# Editing a minibinder against a bacterial DUF4387 domain-containing protein

Target sequence: MVKTIGDLAVLVRSKDVTPLWWTFEIMFDDVEVYERVRDSHVINREDVAHKFDQDPKKVIVVNYDAALAVKVSFPRSQMFESKLDNDVYGSQQYAPLLDLQVPD

Starting binder: SNVYFPPSDDPETAEALAYVLLDDVEDEAEKKAGAKQAIEAARKIVKAGLKKAFDKFVSTVKVLMAMKYTKKEYEETVKELEELAKELN

Every structure and binding outcome here came from computer prediction, and none was measured.

## Round 1: A33I

A33I seemed to diminish predicted affinity sharply. In the binder's second helix, A33 had rested against target Y64, and with isoleucine no reliable complex emerged. A branch so near the backbone may have fitted poorly beside that ring.

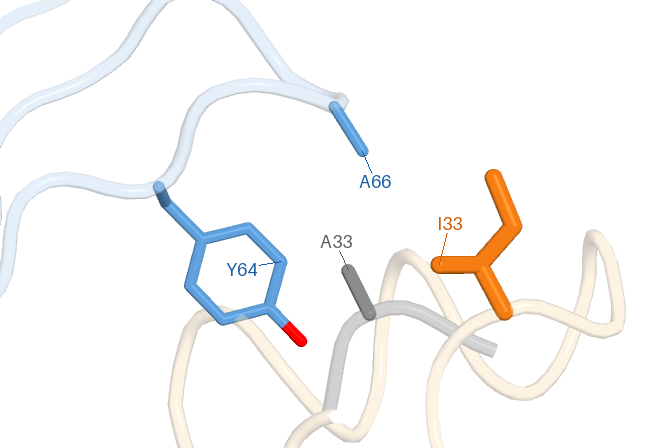
A33I near target Y64 and A66, with the variant overlaid on the earlier pose (old side chain gray, new one orange, target residues blue). Dashes in these pictures mark polar contacts in a single prediction; the text follows the consensus of the predictions, so the two can differ.

## Round 2: T13K

Following T13K, predicted affinity dropped far below that of the starting design. T13, in the binder's first helix, had leaned on target W21, whereas the lysine variant could not be placed with confidence. Repulsion from nearby target K57 and K58 was a plausible cause.

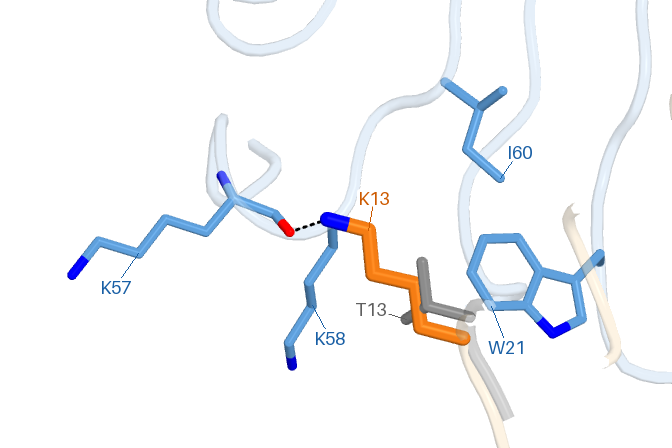
T13K with target W21, K57, K58 and I60.

## Round 3: P6D

With P6D in place, modelled binding rose, and this became the working design. Both residues lay against target K57 from the binder's N-terminal loop, so that contact did not explain the gain. Removing proline may have let the backbone settle more comfortably.

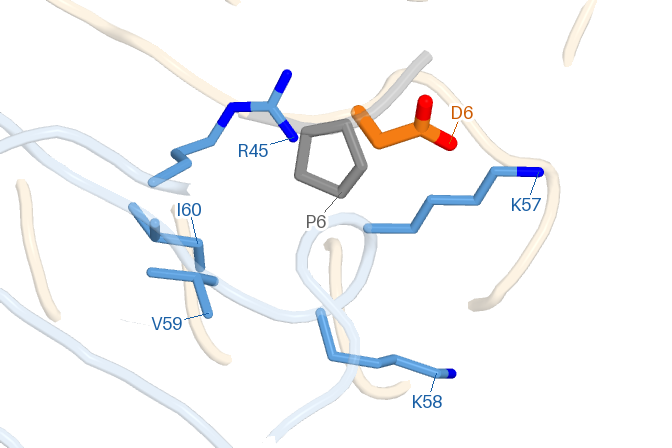
P6D with target R45, K57, K58, V59 and I60.

## Round 4: D6Q

The predicted outcome for D6Q was a wash against the working design, so D6 stayed. Glutamine kept the contact with target K57. Since a neutral residue did about as well, the earlier gain probably owed more to losing proline than to adding charge.

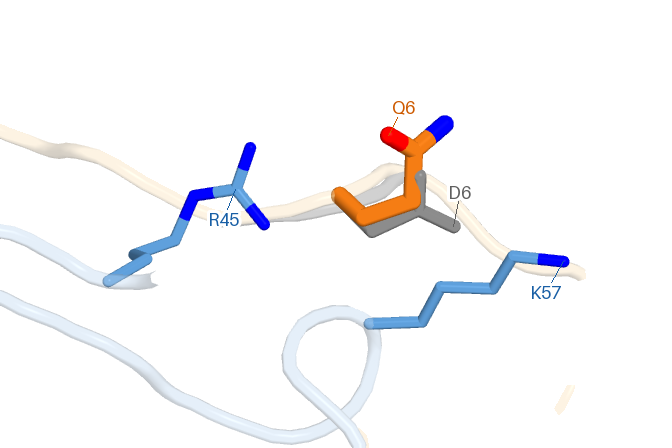
D6Q beside target R45 and K57.

## Round 5: F5M

F5M appeared to weaken computed affinity. Like phenylalanine, methionine at this loop position only grazed target R45, V59 and I60, while binder T13 picked up contact with I60. These contacts left the loss unexplained.

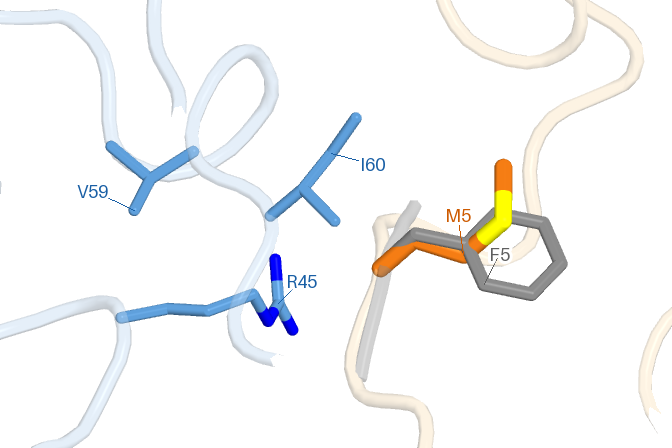
F5M near target R45, V59 and I60.

## Round 6: F5L/G34W

After F5L/G34W, expected affinity decreased steeply. Binder L5 made no lasting target contact, and in the second helix, W34 lay against target Y64 in place of glycine's backbone hydrogen bond.

Binder N2 and Y4 lost their backbone pairing with target N63 and V61, and N2 lost its hydrogen bond to target D65. New contacts from binder N2 to target R38 and binder T13 to target I60 evidently did not compensate. Either edit could have unsettled the loop.

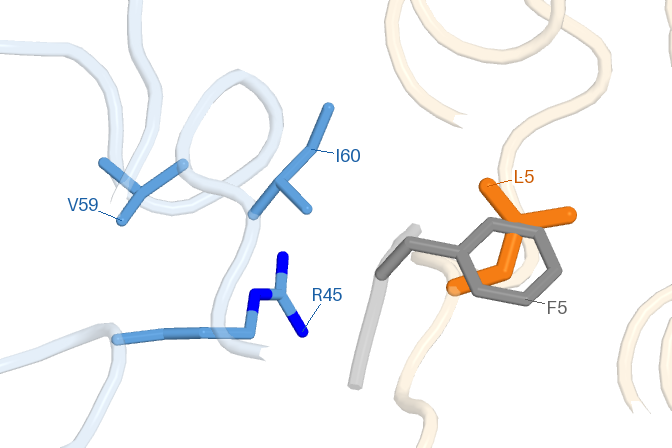
F5L near target R45, V59 and I60.

## Round 7: L17D

With L17D, predicted binding fell drastically. L17 in the binder's first helix had covered target I60, and the variant had no convincing bound arrangement. Burying a carboxylate against a hydrophobic side chain is costly, which likely accounted for the loss.

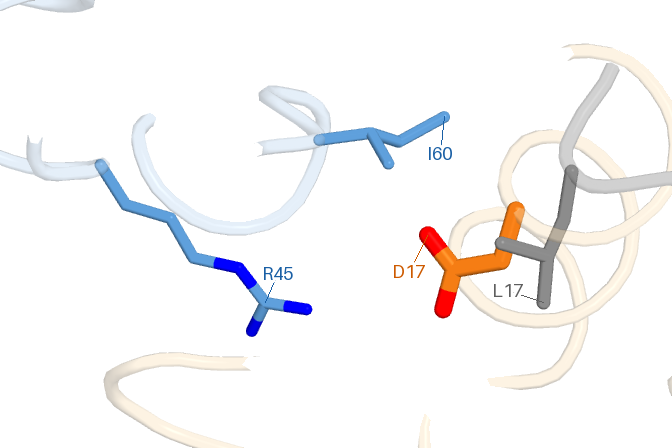
L17D with target R45 and I60.

## Round 8: F5A

The computed result for F5A was a loss relative to the working design. Alanine actually settled against target I60, which phenylalanine had only brushed, so direct contact was no explanation. Perhaps the ring helped shape the binder's loop.

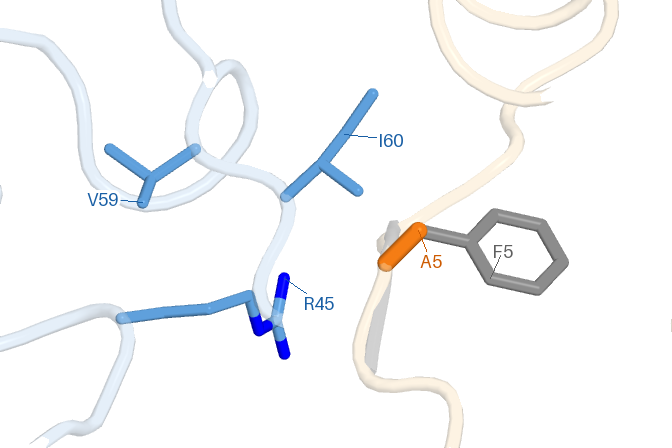
F5A alongside target R45, V59 and I60.

## Round 9: E12D

E12D seemed to leave predicted affinity intact and was not kept. Binder E12, in the first helix, had hydrogen-bonded to target W21 in the starting design but hardly reached it in the working design. Aspartate was just as marginal, so shortening the side chain presumably gave up little.

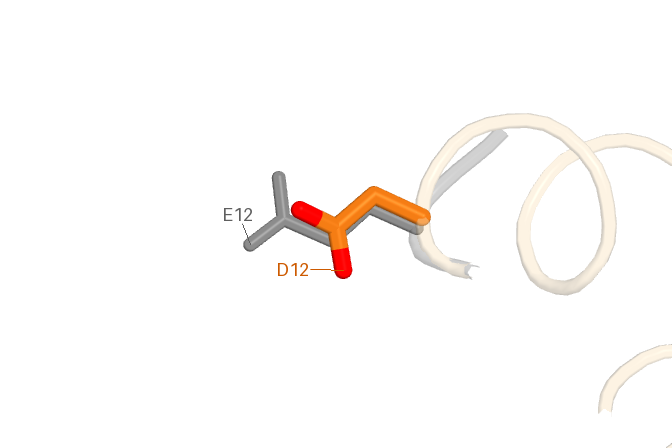
E12D, with no target residue close enough to be drawn.

## Round 10: L21R

Modelled affinity decreased greatly following L21R. From the binder's first helix, L21 had sat against target V62 while its backbone hydrogen-bonded to target Y64. Arginine yielded no trustworthy pose, probably because a long, charged side chain did not suit this hydrophobic patch.

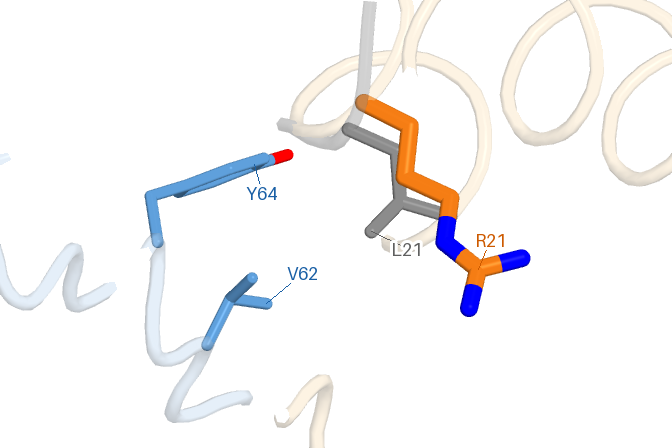
L21R beside target V62 and Y64.

## Round 11: D24P

With D24P in place, computed binding stayed level, and the working design kept D24. This aspartate, in the loop after the first helix, had formed salt bridges with target K15 and K71, whereas proline merely skimmed K15. The bridges may have been worth little because the aspartate also sat near the like charge of target E25.

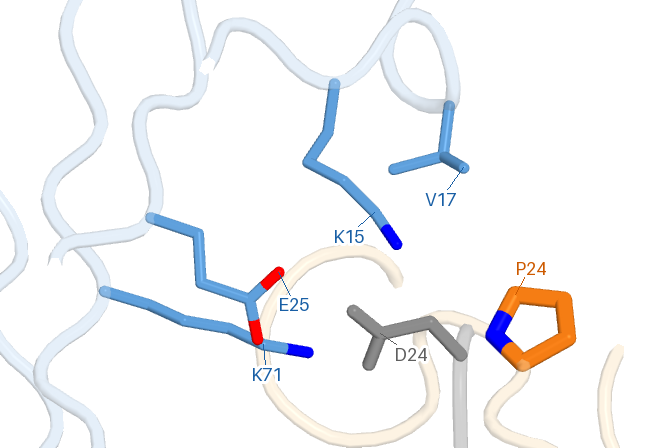
D24P with target K15, V17, E25 and K71.

## Round 12: F5N/D6S

The predicted outcome for F5N/D6S was a heavy loss. Binder N5 retained only a glancing contact with target R45, and S6 hydrogen-bonded to R45 where D6 had rested on target K57.

Binder N2 lost its hold on target N63 and D65, although binder T13 and Q37 gained contact with target I60 and Y64, respectively. As in round 6, a large loss accompanied disrupted backbone pairing, but neither edit could be blamed alone.

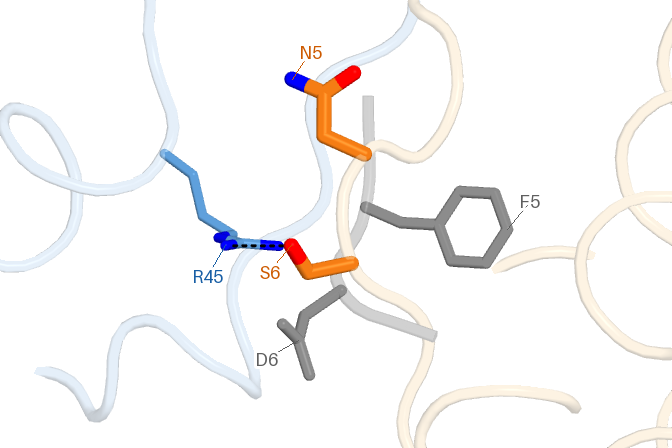
F5N/D6S near target R45, with the old binder overlaid on the new pose.

## Round 13: L21A/A33V

L21A/A33V seemed to diminish modelled affinity. Binder A21 gave up leucine's packing on target V62 and the backbone hydrogen bond to target Y64. Binder V33 pressed against Y64, which A33 only brushed in the working design, and binder Q37 joined it. Lost hydrophobic cover at 21 or branching at 33 could have been responsible.

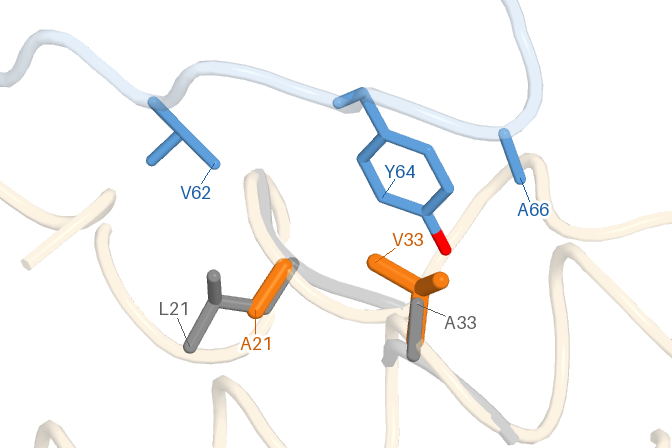
L21A/A33V with target V62, Y64 and A66.

## Round 14: N2Y/E12R

Following N2Y/E12R, predicted affinity decreased. In the binder's N-terminal loop, Y2 preserved backbone pairing with target N63 but lost asparagine's other contacts with N63 and D65. Binder R12 had no consistent partner, where E12 had grazed target W21.

Binder D10 also lost its salt bridge to target K58, and binder V20 came off target V62. The missing hydrogen bonds or the added positive charge may have mattered, but the edits were not tested separately.

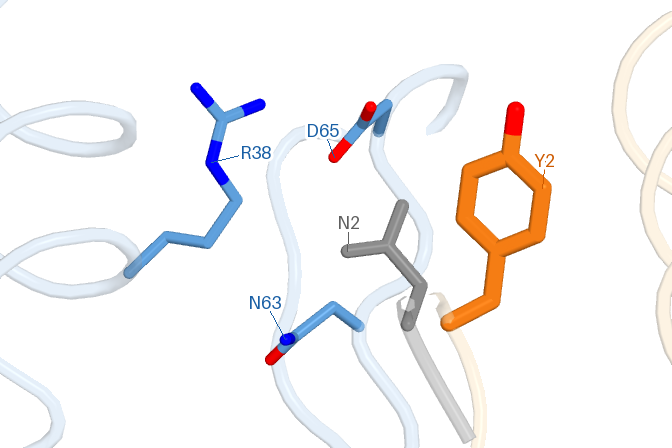
N2Y near target R38, N63 and D65.

## Round 15: E12M

With E12M, expected binding held steady, and the edit was not carried forward. Methionine reached target L20 in place of glutamate's faint contact with target W21. The new hydrophobic contact brought no clear benefit, suggesting that binder position 12 was peripheral.

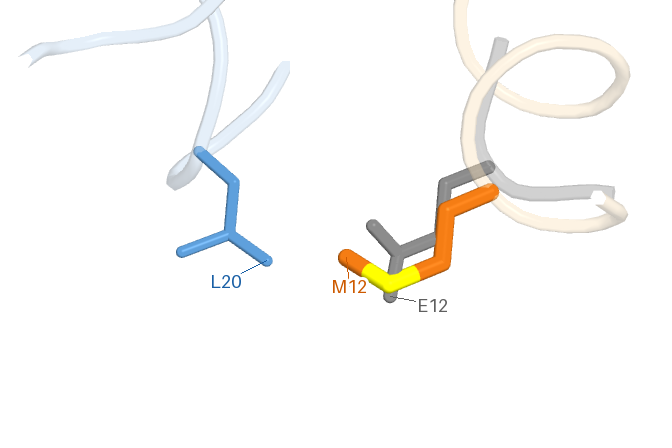
E12M beside target L20.

## Round 16: F5Y

Against the working design, F5Y came out as a predicted loss. Tyrosine made the same light contacts with target R45, V59 and I60, leaving the cause unclear. With methionine and alanine also worse, the binder's loop seemed to prefer phenylalanine's particular shape and nonpolar ring.

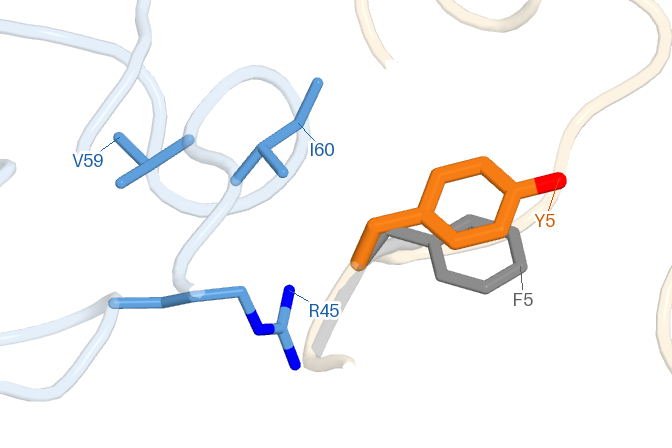
F5Y near target R45, V59 and I60.

## Round 17: T13D/A33E

T13D/A33E seemed to enhance predicted affinity, and both edits joined P6D in the working design. Binder D13 kept the contact with target W21 and added a salt bridge to target K58, consistent with the charge preference that T13K had suggested.

Where A33 had only skimmed target Y64 and A66, binder E33 lay along Y64, D65 and A66 and hydrogen-bonded to the backbone of the latter two, despite D65's like charge. Unbranched near its own backbone, glutamate may have reached past the ring in a way isoleucine could not. Binder V20 also shifted from target V62 to I60. Neither edit was tried alone, so the credit belonged to the pair.

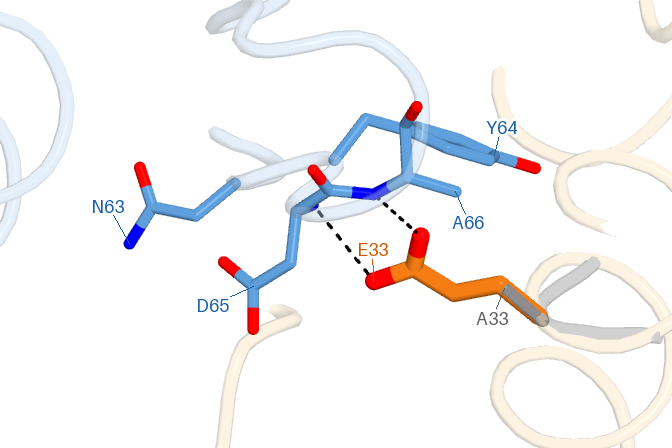
A33E with target N63, Y64, D65 and A66.

## Round 18: Y19V

Computed affinity was maintained after Y19V, and the new working design stayed unchanged. Y19 in the binder's first helix had covered target V17 and T18, while valine reached only V17. The T18 contact therefore looked dispensable.

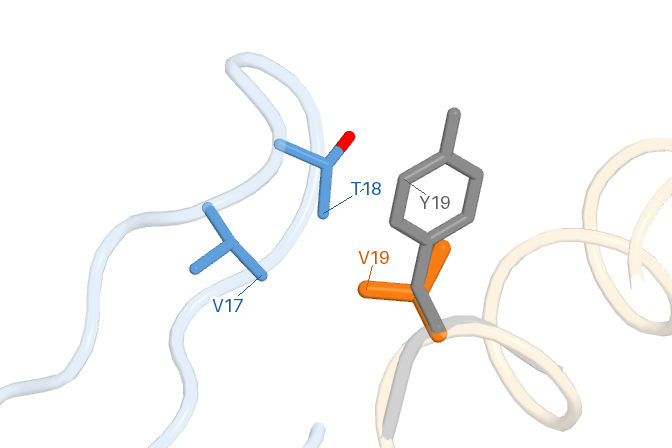
Y19V beside target V17 and T18.

## The final design and what the target wants

The best design was P6D/T13D/A33E, which had a confidently modelled interface and far better predicted binding than the start.

Final sequence: SNVYFDPSDDPEDAEALAYVLLDDVEDEAEKKEGAKQAIEAARKIVKAGLKKAFDKFVSTVKVLMAMKYTKKEYEETVKELEELAKELN

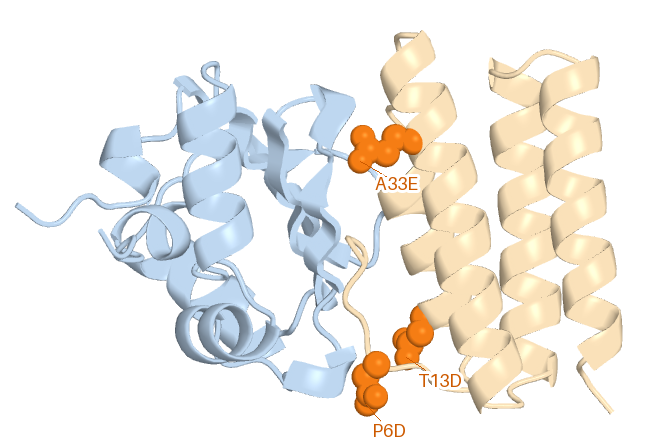
The whole final complex, with the target pale blue, the binder pale orange and the side chains changed by P6D/T13D/A33E as orange spheres.

The predictions favored a binder that held the target's I60 to Y64 strand in two ways: backbone pairing from binder N2 and Y4, and hydrophobic cover from binder V3, L17, V20 and L21. Phenylalanine was preferred at binder position 5 despite its light contacts, and aspartate or glutamine served better than proline at 6. Around that core, they favored the combination of binder D13 facing target K58 and binder E33 reaching the backbone of target D65 and A66.

There was room to vary at binder positions 12 (aspartate or methionine), 19 (valine) and 24 (proline). The predictions argued against charged replacements for binder L17 or L21, lysine at 13, isoleucine at 33, and changes that loosened the N-terminal loop from the target strand.